Editing an antibody Fv against a class I SAM-dependent methyltransferase

The target is a class I SAM-dependent methyltransferase, or possibly one domain of it: MNQKLHWNTVYNTKNDVELGWYEKQPQQTLALVERCNLPKTASILNVGAGTTTLIDYLLEQGYQNLIANDLSNIALQHLKERVKKSYNHDLTTICDDLTQPKKLKDIQEIDLWIDRAVLHFFLSEKAISNYFNLIKHTVKINGFVIIAVFALNGAEKCSGLPLKRYNTKMLQYQLGTSFKLVTDFNYTYINPFGGERPYTYTLFQRIG

The starting antibody Fv is: VH: EVQLQQSGTVLARPGTSVKMSCKASGYTFIDHSIHWVKQRPGQGLEWIGSILPEFDIINYKQKFKGKAKLTAVTSASTAYMEVNSLTNEDSAVYYCTRREGGFQLAYWGQGTLVTVSA VL: DIQMTQTTSSLSASLGDRVTIGCRASQDISGRLNWYQQKPDGAVRLLIYYANNLQSGVPSRFSGSGSGTHFSLTISNLEQEDIGTYFCHQMYSLPFTFGSGTKLEIK

Predicted structure:
Amino acid sequence: MNQKLHWNTVYNTKNDVELGWYEKQPQQTLALVERCNLPKTASILNVGAGTTTLIDYLLEQGYQNLIANDLSNIALQHLKERVKKSYNHDLTTICDDLTQPKKLKDIQEIDLWIDRAVLHFFLSEKAISNYFNLIKHTVKINGFVIIAVFALNGAEKCSGLPLKRYNTKMLQYQLGTSFKLVTDFNYTYINPFGGERPYTYTLFQRIG
Amino acid sequence: EVQLQQSGTVLARPGTSVKMSCKASGYTFIDHSIHWVKQRPGQGLEWIGSILPEFDIINYKQKFKGKAKLTAVTSASTAYMEVNSLTNEDSAVYYCTRREGGFQLAYWGQGTLVTVSA
Amino acid sequence: DIQMTQTTSSLSASLGDRVTIGCRASQDISGRLNWYQQKPDGAVRLLIYYANNLQSGVPSRFSGSGSGTHFSLTISNLEQEDIGTYFCHQMYSLPFTFGSGTKLEIK
Repeated sequence: MNQKLHWNTVYNTKNDVELGWYEKQPQQTLALVERCNLPKTASILNVGAGTTTLIDYLLEQGYQNLIANDLSNIALQHLKERVKKSYNHDLTTICDDLTQPKKLKDIQEIDLWIDRAVLHFFLSEKAISNYFNLIKHTVKINGFVIIAVFALNGAEKCSGLPLKRYNTKMLQYQLGTSFKLVTDFNYTYINPFGGERPYTYTLFQRIG
Repeated sequence: EVQLQQSGTVLARPGTSVKMSCKASGYTFIDHSIHWVKQRPGQGLEWIGSILPEFDIINYKQKFKGKAKLTAVTSASTAYMEVNSLTNEDSAVYYCTRREGGFQLAYWGQGTLVTVSA
Repeated sequence: DIQMTQTTSSLSASLGDRVTIGCRASQDISGRLNWYQQKPDGAVRLLIYYANNLQSGVPSRFSGSGSGTHFSLTISNLEQEDIGTYFCHQMYSLPFTFGSGTKLEIK
């Protein structure tokens, strides 16, 4: 299946409020960002950003060194245009596959990695390994990793695609002993259609 | 031409609420956050909070959480601030101002004078 | 919260003078410092943004300088219309705080 074509079709044909992962107010992620206590000059990488409102929240809070990644160049174009309108800011975007990174390999020394609803689409051991190896390549020592994905009692599909569910122990195992769990919680997201989506939210800090 | 027209002077009793308006024109209302600033008589400027109308992204200075409520009505291109449980300390001029694409406040309303007296 | 300190609360100067108003931030604000003028009638306008950029329509006798935690506003060739109170303002981190202001009077 061509994942890029799938996501480009979704973002080309649907409004943001029609997306099953849309968050008008991403309060859970914002709470974890606040917990990191980063300077406003910190480099923040949001992977699989789509057309997220999180970028706008971070900009309004004074974060300026933001990088948005997605597989869909259409999503990134929408996001870049929105940010340019509101902030007269040329958002740095990287269209790249997290499971076979090319441009993302040139990114280093990131203070904060943010993944919401992305990792759970990676099913093969190779794809998952490549994703976590990219985190270890990209995030600086003392930097942070936020991963929020469907919990073990969550849905088995999203956007018509199969997915892998996680708990905190599984995420810790994948990150290894170089990362320390700072905090975690479960949160049931209510999508725009009233559907319940249990998530596991985690914040890790790199210690080695 | 960008303009912010604020509502008129308010005389209020302690313990009541006041809701003031900031009507915007000359630009696309949802694209810029509106910031609110308080100035007591003979005092400096104090930032209250902001609202980005596109997604109702609201930020408050801590002392104003629960005291001030920021809202926006996109169809009317109007931002509002409601200040509740009025006391003499709330007697002030209140300004609305628009954040530019960058981080500066280039366009200011004329201010709304609120006087709280027993 | 980031404190913005304007040590001089008021100053007097003569027409034609060069006036400098200082502002200190309690931490590095990465040059995200703006200057505002409030006229005696209460009208507020932006003069300088990002420490040293002149706002469109503001006379070139106004200039800003500084970095890190120390900033200043300079008015060369002071004119009668420059009467007012001058505020520095940081927009680096929430809450976006103002300095206490420096009132400028003409002798």

Residues are numbered sequentially along each chain, without an antibody numbering scheme. All structures and effects on binding are computed, not measured.

The site is largely helical, comprising target T53, D56, Y57 and L59 to Q61, together with R82 and K85 to Y87. Loops add Y22, K24, Q25, P39 to T41, G62, Q64 and N88. At the start, heavy-chain S33, L52, I57 and R99 surround target E60, while the light chain meets target K40, Q61 and G62. Each step edits the parent sequence, meaning the best design so far, and is compared with it.

The first step, heavy-chain F103P, probably makes a much worse binder. This CDR-H3 phenylalanine only grazes target L59, yet with proline the complex cannot be modelled with confidence. Proline restricts the backbone and removes an aromatic ring, either of which could disturb the loop.

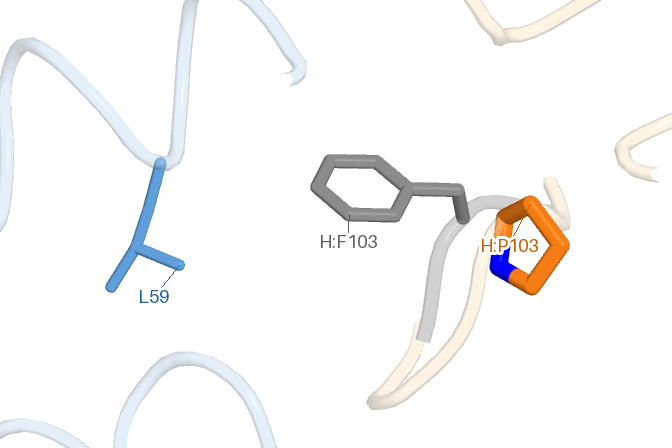
Heavy-chain F103P laid onto the parent's pose near target L59, with the old side chain gray, the new one orange and target residues blue. Here and below, any dashes link polar atoms that lie close in one sampled model; some don't hold up in repeat predictions, and the text doesn't count them.

Light-chain R32S is predicted to reduce affinity sharply. The arginine, in CDR-L1, hydrogen-bonds to the backbone of target G62, and the serine variant has no reliable pose. Serine is probably too short to span that gap.

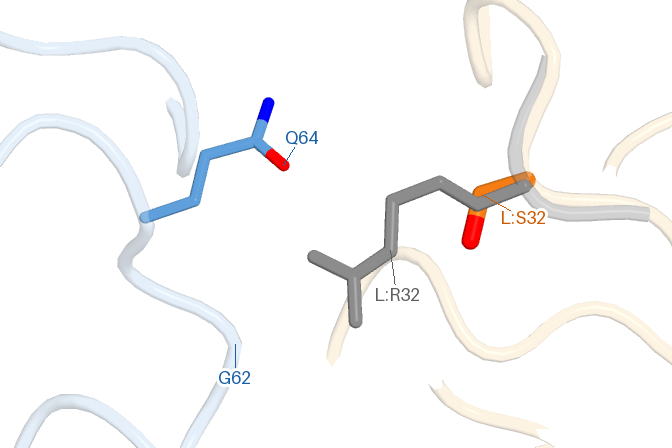
Light-chain R32S laid onto the parent's pose, with target G62 and Q64.

Light-chain N53K is likely to be highly beneficial for binding. Neither asparagine nor lysine at this CDR-L2 position keeps a steady contact with the target, so the contacts do not explain the gain. The edit is carried forward into the parent sequence.

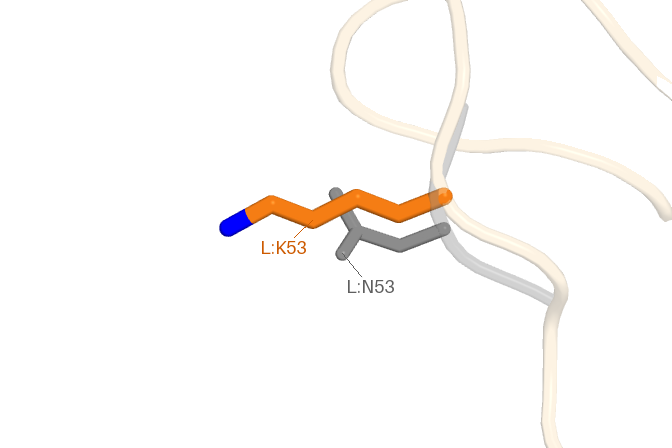
Light-chain N53K, with no target residue close enough to draw.

Light-chain Y92S is expected to lower affinity greatly. In CDR-L3, the tyrosine lies against target K40 and hydrogen-bonds to its backbone. Serine merely brushes target K40, Q61 and G62, and heavy-chain L52 also loses its contact with target E60. A hydroxyl on so short a side chain seems unable to stand in for tyrosine.

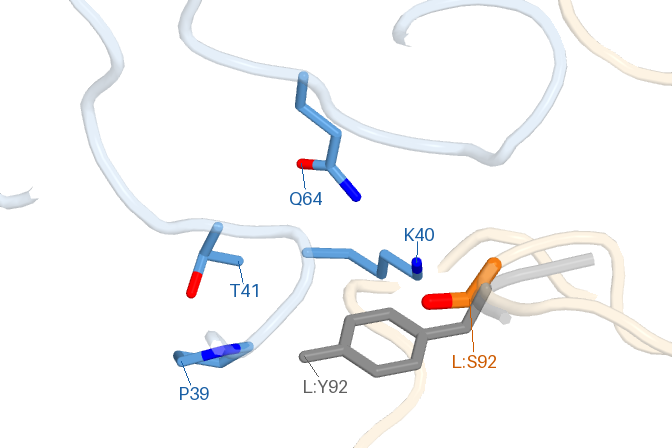
Light-chain Y92S beside target P39, K40, T41 and Q64.

For light-chain R32T, the predicted verdict is strongly unfavorable. In the current parent, the arginine rests against target Q64 as well as bonding to the G62 backbone. Threonine, like serine, leaves the pose uncertain, which suggests that a small polar residue cannot replace arginine's reach and charge.

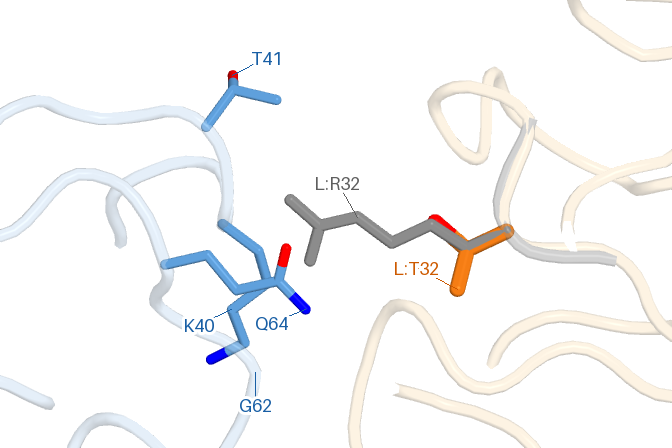
Light-chain R32T laid onto the parent's pose, with target K40, T41, G62 and Q64.

Heavy-chain Q104G probably gives a far weaker binder. Neither residue makes steady contact with the target, but the surroundings shift. Heavy-chain G102 gains a backbone-to-backbone hydrogen bond with target Y87, while heavy-chain F103 loses its packing against that tyrosine. The hydrogen bonds from heavy-chain S33 to target E60 and from heavy-chain R99 to the target S86 backbone also disappear. Glycine's flexibility may let CDR-H3 settle into a less suitable shape.

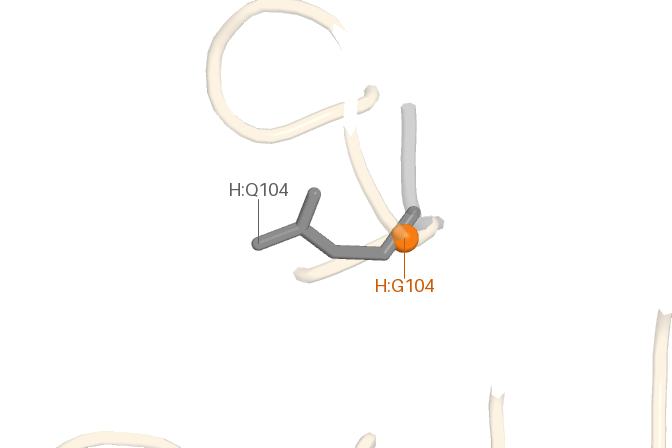
Heavy-chain Q104G, with no target residue near enough to show.

Heavy-chain D31N is predicted to reduce affinity substantially. Both residues at this CDR-H1 position lie against target K85 and make a backbone hydrogen bond to target S86, so the contacts do not account for the loss. Aspartate's negative charge may be useful near the lysine, although no salt bridge is modelled.

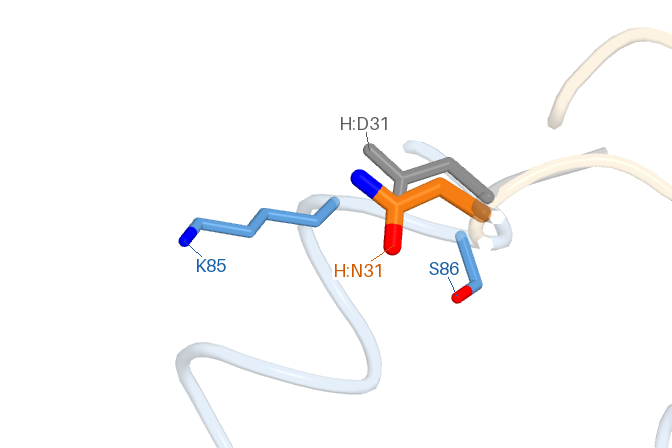
Heavy-chain D31N next to target K85 and S86.

Heavy-chain G101F is likely to be detrimental to binding. The CDR-H3 glycine makes only glancing contact with target S86, Y87 and N88, whereas phenylalanine presses against all three. However, heavy-chain D31 loses its backbone hydrogen bond to target S86. The ring may crowd this edge of the site, so that added contact comes at the cost of an existing fit.

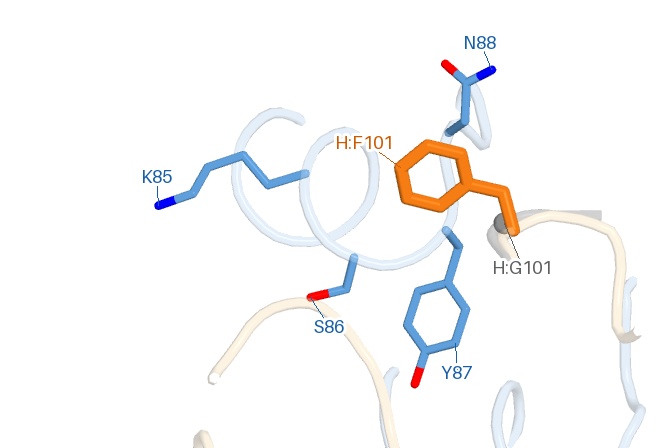
Heavy-chain G101F alongside target K85, S86, Y87 and N88.

Heavy-chain F103L is expected to lower affinity. In the current parent, the phenylalanine sits against target Y87. Leucine gives that up for a faint contact with target Q64, and the hydrogen bond from heavy-chain S33 to target E60 is lost. Together with the proline result, this suggests that the aromatic ring offers something that hydrophobicity alone does not.

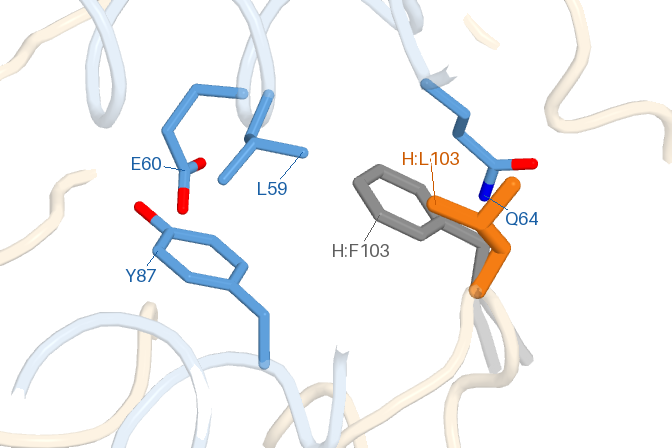
Heavy-chain F103L among target L59, E60, Q64 and Y87.

For light-chain Y92L, the computed verdict is again strongly unfavorable. Tyrosine's packing and hydrogen bond at target K40 give way to a complex with no dependable pose. Leucine has bulk but no polar tip, and serine has a polar tip but little reach, so the position may need both.

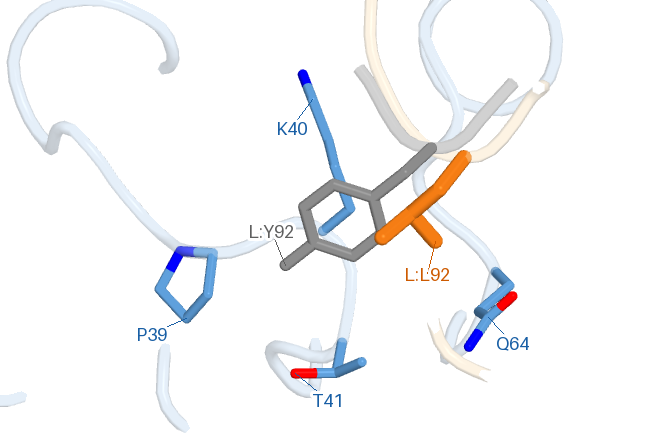
Light-chain Y92L near target P39, K40, T41 and Q64.

Heavy-chain E54R probably makes a much better binder. The CDR-H2 glutamate packs against target R82 but sits close to target D56, another negative charge. Arginine keeps the contact with R82 and removes that pairing of like charges. Relief of repulsion is a plausible cause, and the positive charge may also suit target D56, though no salt bridge appears. The parent sequence now carries this edit along with light-chain N53K.

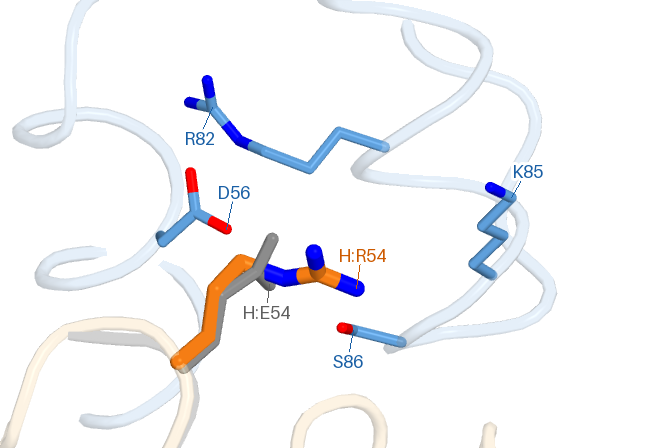
Heavy-chain E54R with target D56, R82, K85 and S86.

Heavy-chain N59S is predicted to leave affinity about the same. The CDR-H2 asparagine only skims target E60 and Q61, and serine makes no lasting contact, so little seems to depend on that touch. The edit is not kept.

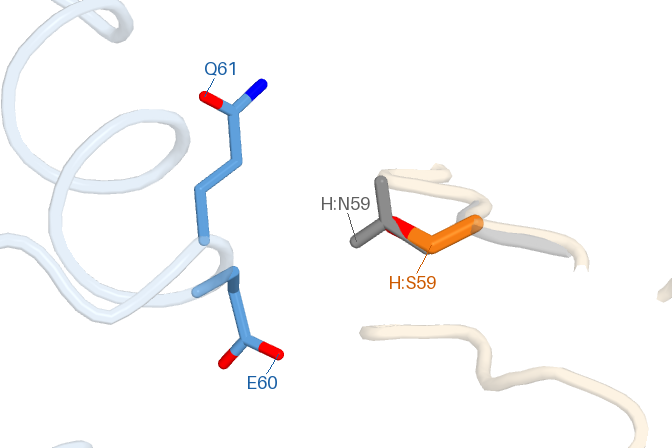
Heavy-chain N59S near target E60 and Q61.

Light-chain Y92E is likely to be detrimental to binding, though less so than serine or leucine in their steps. Glutamate still lies against target K40, but trades the bond to its backbone for a hydrogen bond to target Q64. Light-chain S93 also loses contact with K40. A fairly long polar side chain appears to do part of tyrosine's job.

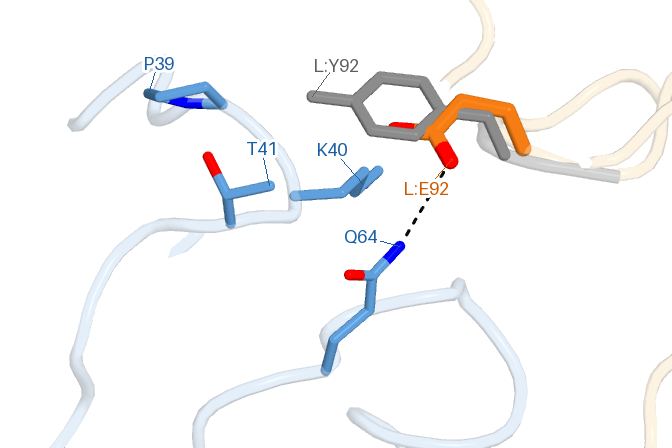
Light-chain Y92E with target P39, K40, T41 and Q64.

Heavy-chain R54L is expected to lower affinity. Leucine, like arginine, rests against target R82. Elsewhere, heavy-chain F103 gains contacts with target G62 and Q64, while heavy-chain S33 loses its hydrogen bond to target E60. Since leucine also avoids repelling target D56, arginine's charge or length probably contributes something beyond the removal of an acid.

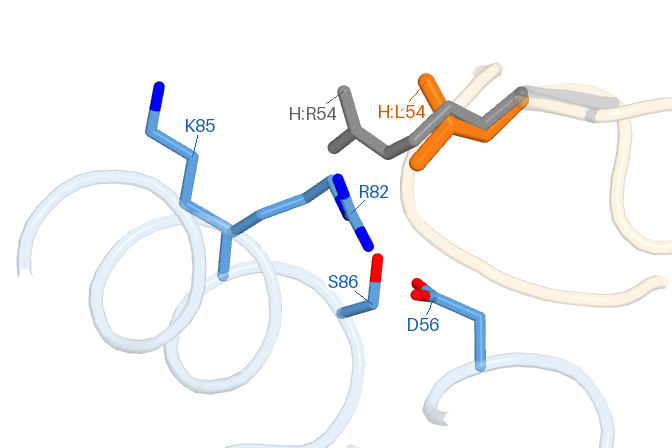
Heavy-chain R54L beside target D56, R82, K85 and S86.

The best design overall carries heavy-chain E54R and light-chain N53K. It has a confidently modelled interface and is predicted to bind far better than the start.

Its sequence is: VH: EVQLQQSGTVLARPGTSVKMSCKASGYTFIDHSIHWVKQRPGQGLEWIGSILPRFDIINYKQKFKGKAKLTAVTSASTAYMEVNSLTNEDSAVYYCTRREGGFQLAYWGQGTLVTVSA VL: DIQMTQTTSSLSASLGDRVTIGCRASQDISGRLNWYQQKPDGAVRLLIYYANKLQSGVPSRFSGSGSGTHFSLTISNLEQEDIGTYFCHQMYSLPFTFGSGTKLEIK

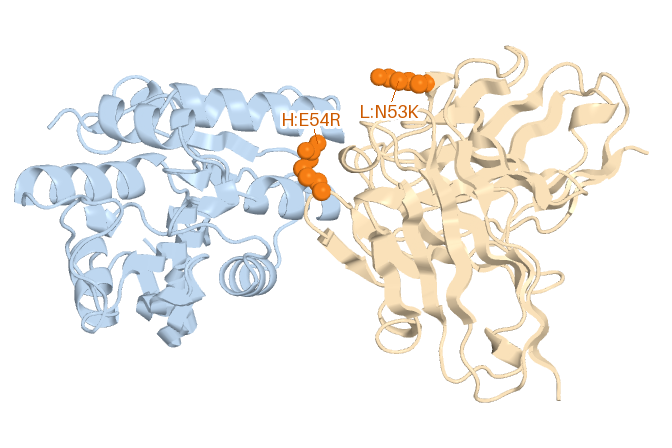
The whole final complex, with the target pale blue, the binder pale orange and the side chains that differ from the start as orange spheres.

Against this target, the predictions favor keeping the network around target E60: a salt bridge from heavy-chain R99, a hydrogen bond from heavy-chain S33, and packing from heavy-chain L52 and I57. Next to it, heavy-chain F55 covers target T53, D56 and R82, heavy-chain D56 pairs with target K24, and light-chain S93 and L94 meet target K40 and Q61. These positions are not edited here, so their value is inferred from contacts alone.

Among the edited heavy-chain positions, the predictions favor arginine at 54 near target D56, aspartate at 31 beside target K85, and an aromatic ring at 103 against target Y87. On the light chain, they favor long side chains that can hydrogen-bond to the target backbone, with R32 reaching G62 and Y92 reaching K40. They also favor lysine at light-chain 53, for reasons the contacts do not reveal. They argue against an acid at heavy-chain 54, short residues at light-chain 32 and 92, and edits likely to reshape CDR-H3, such as a bulky ring at 101, proline at 103 or glycine at 104.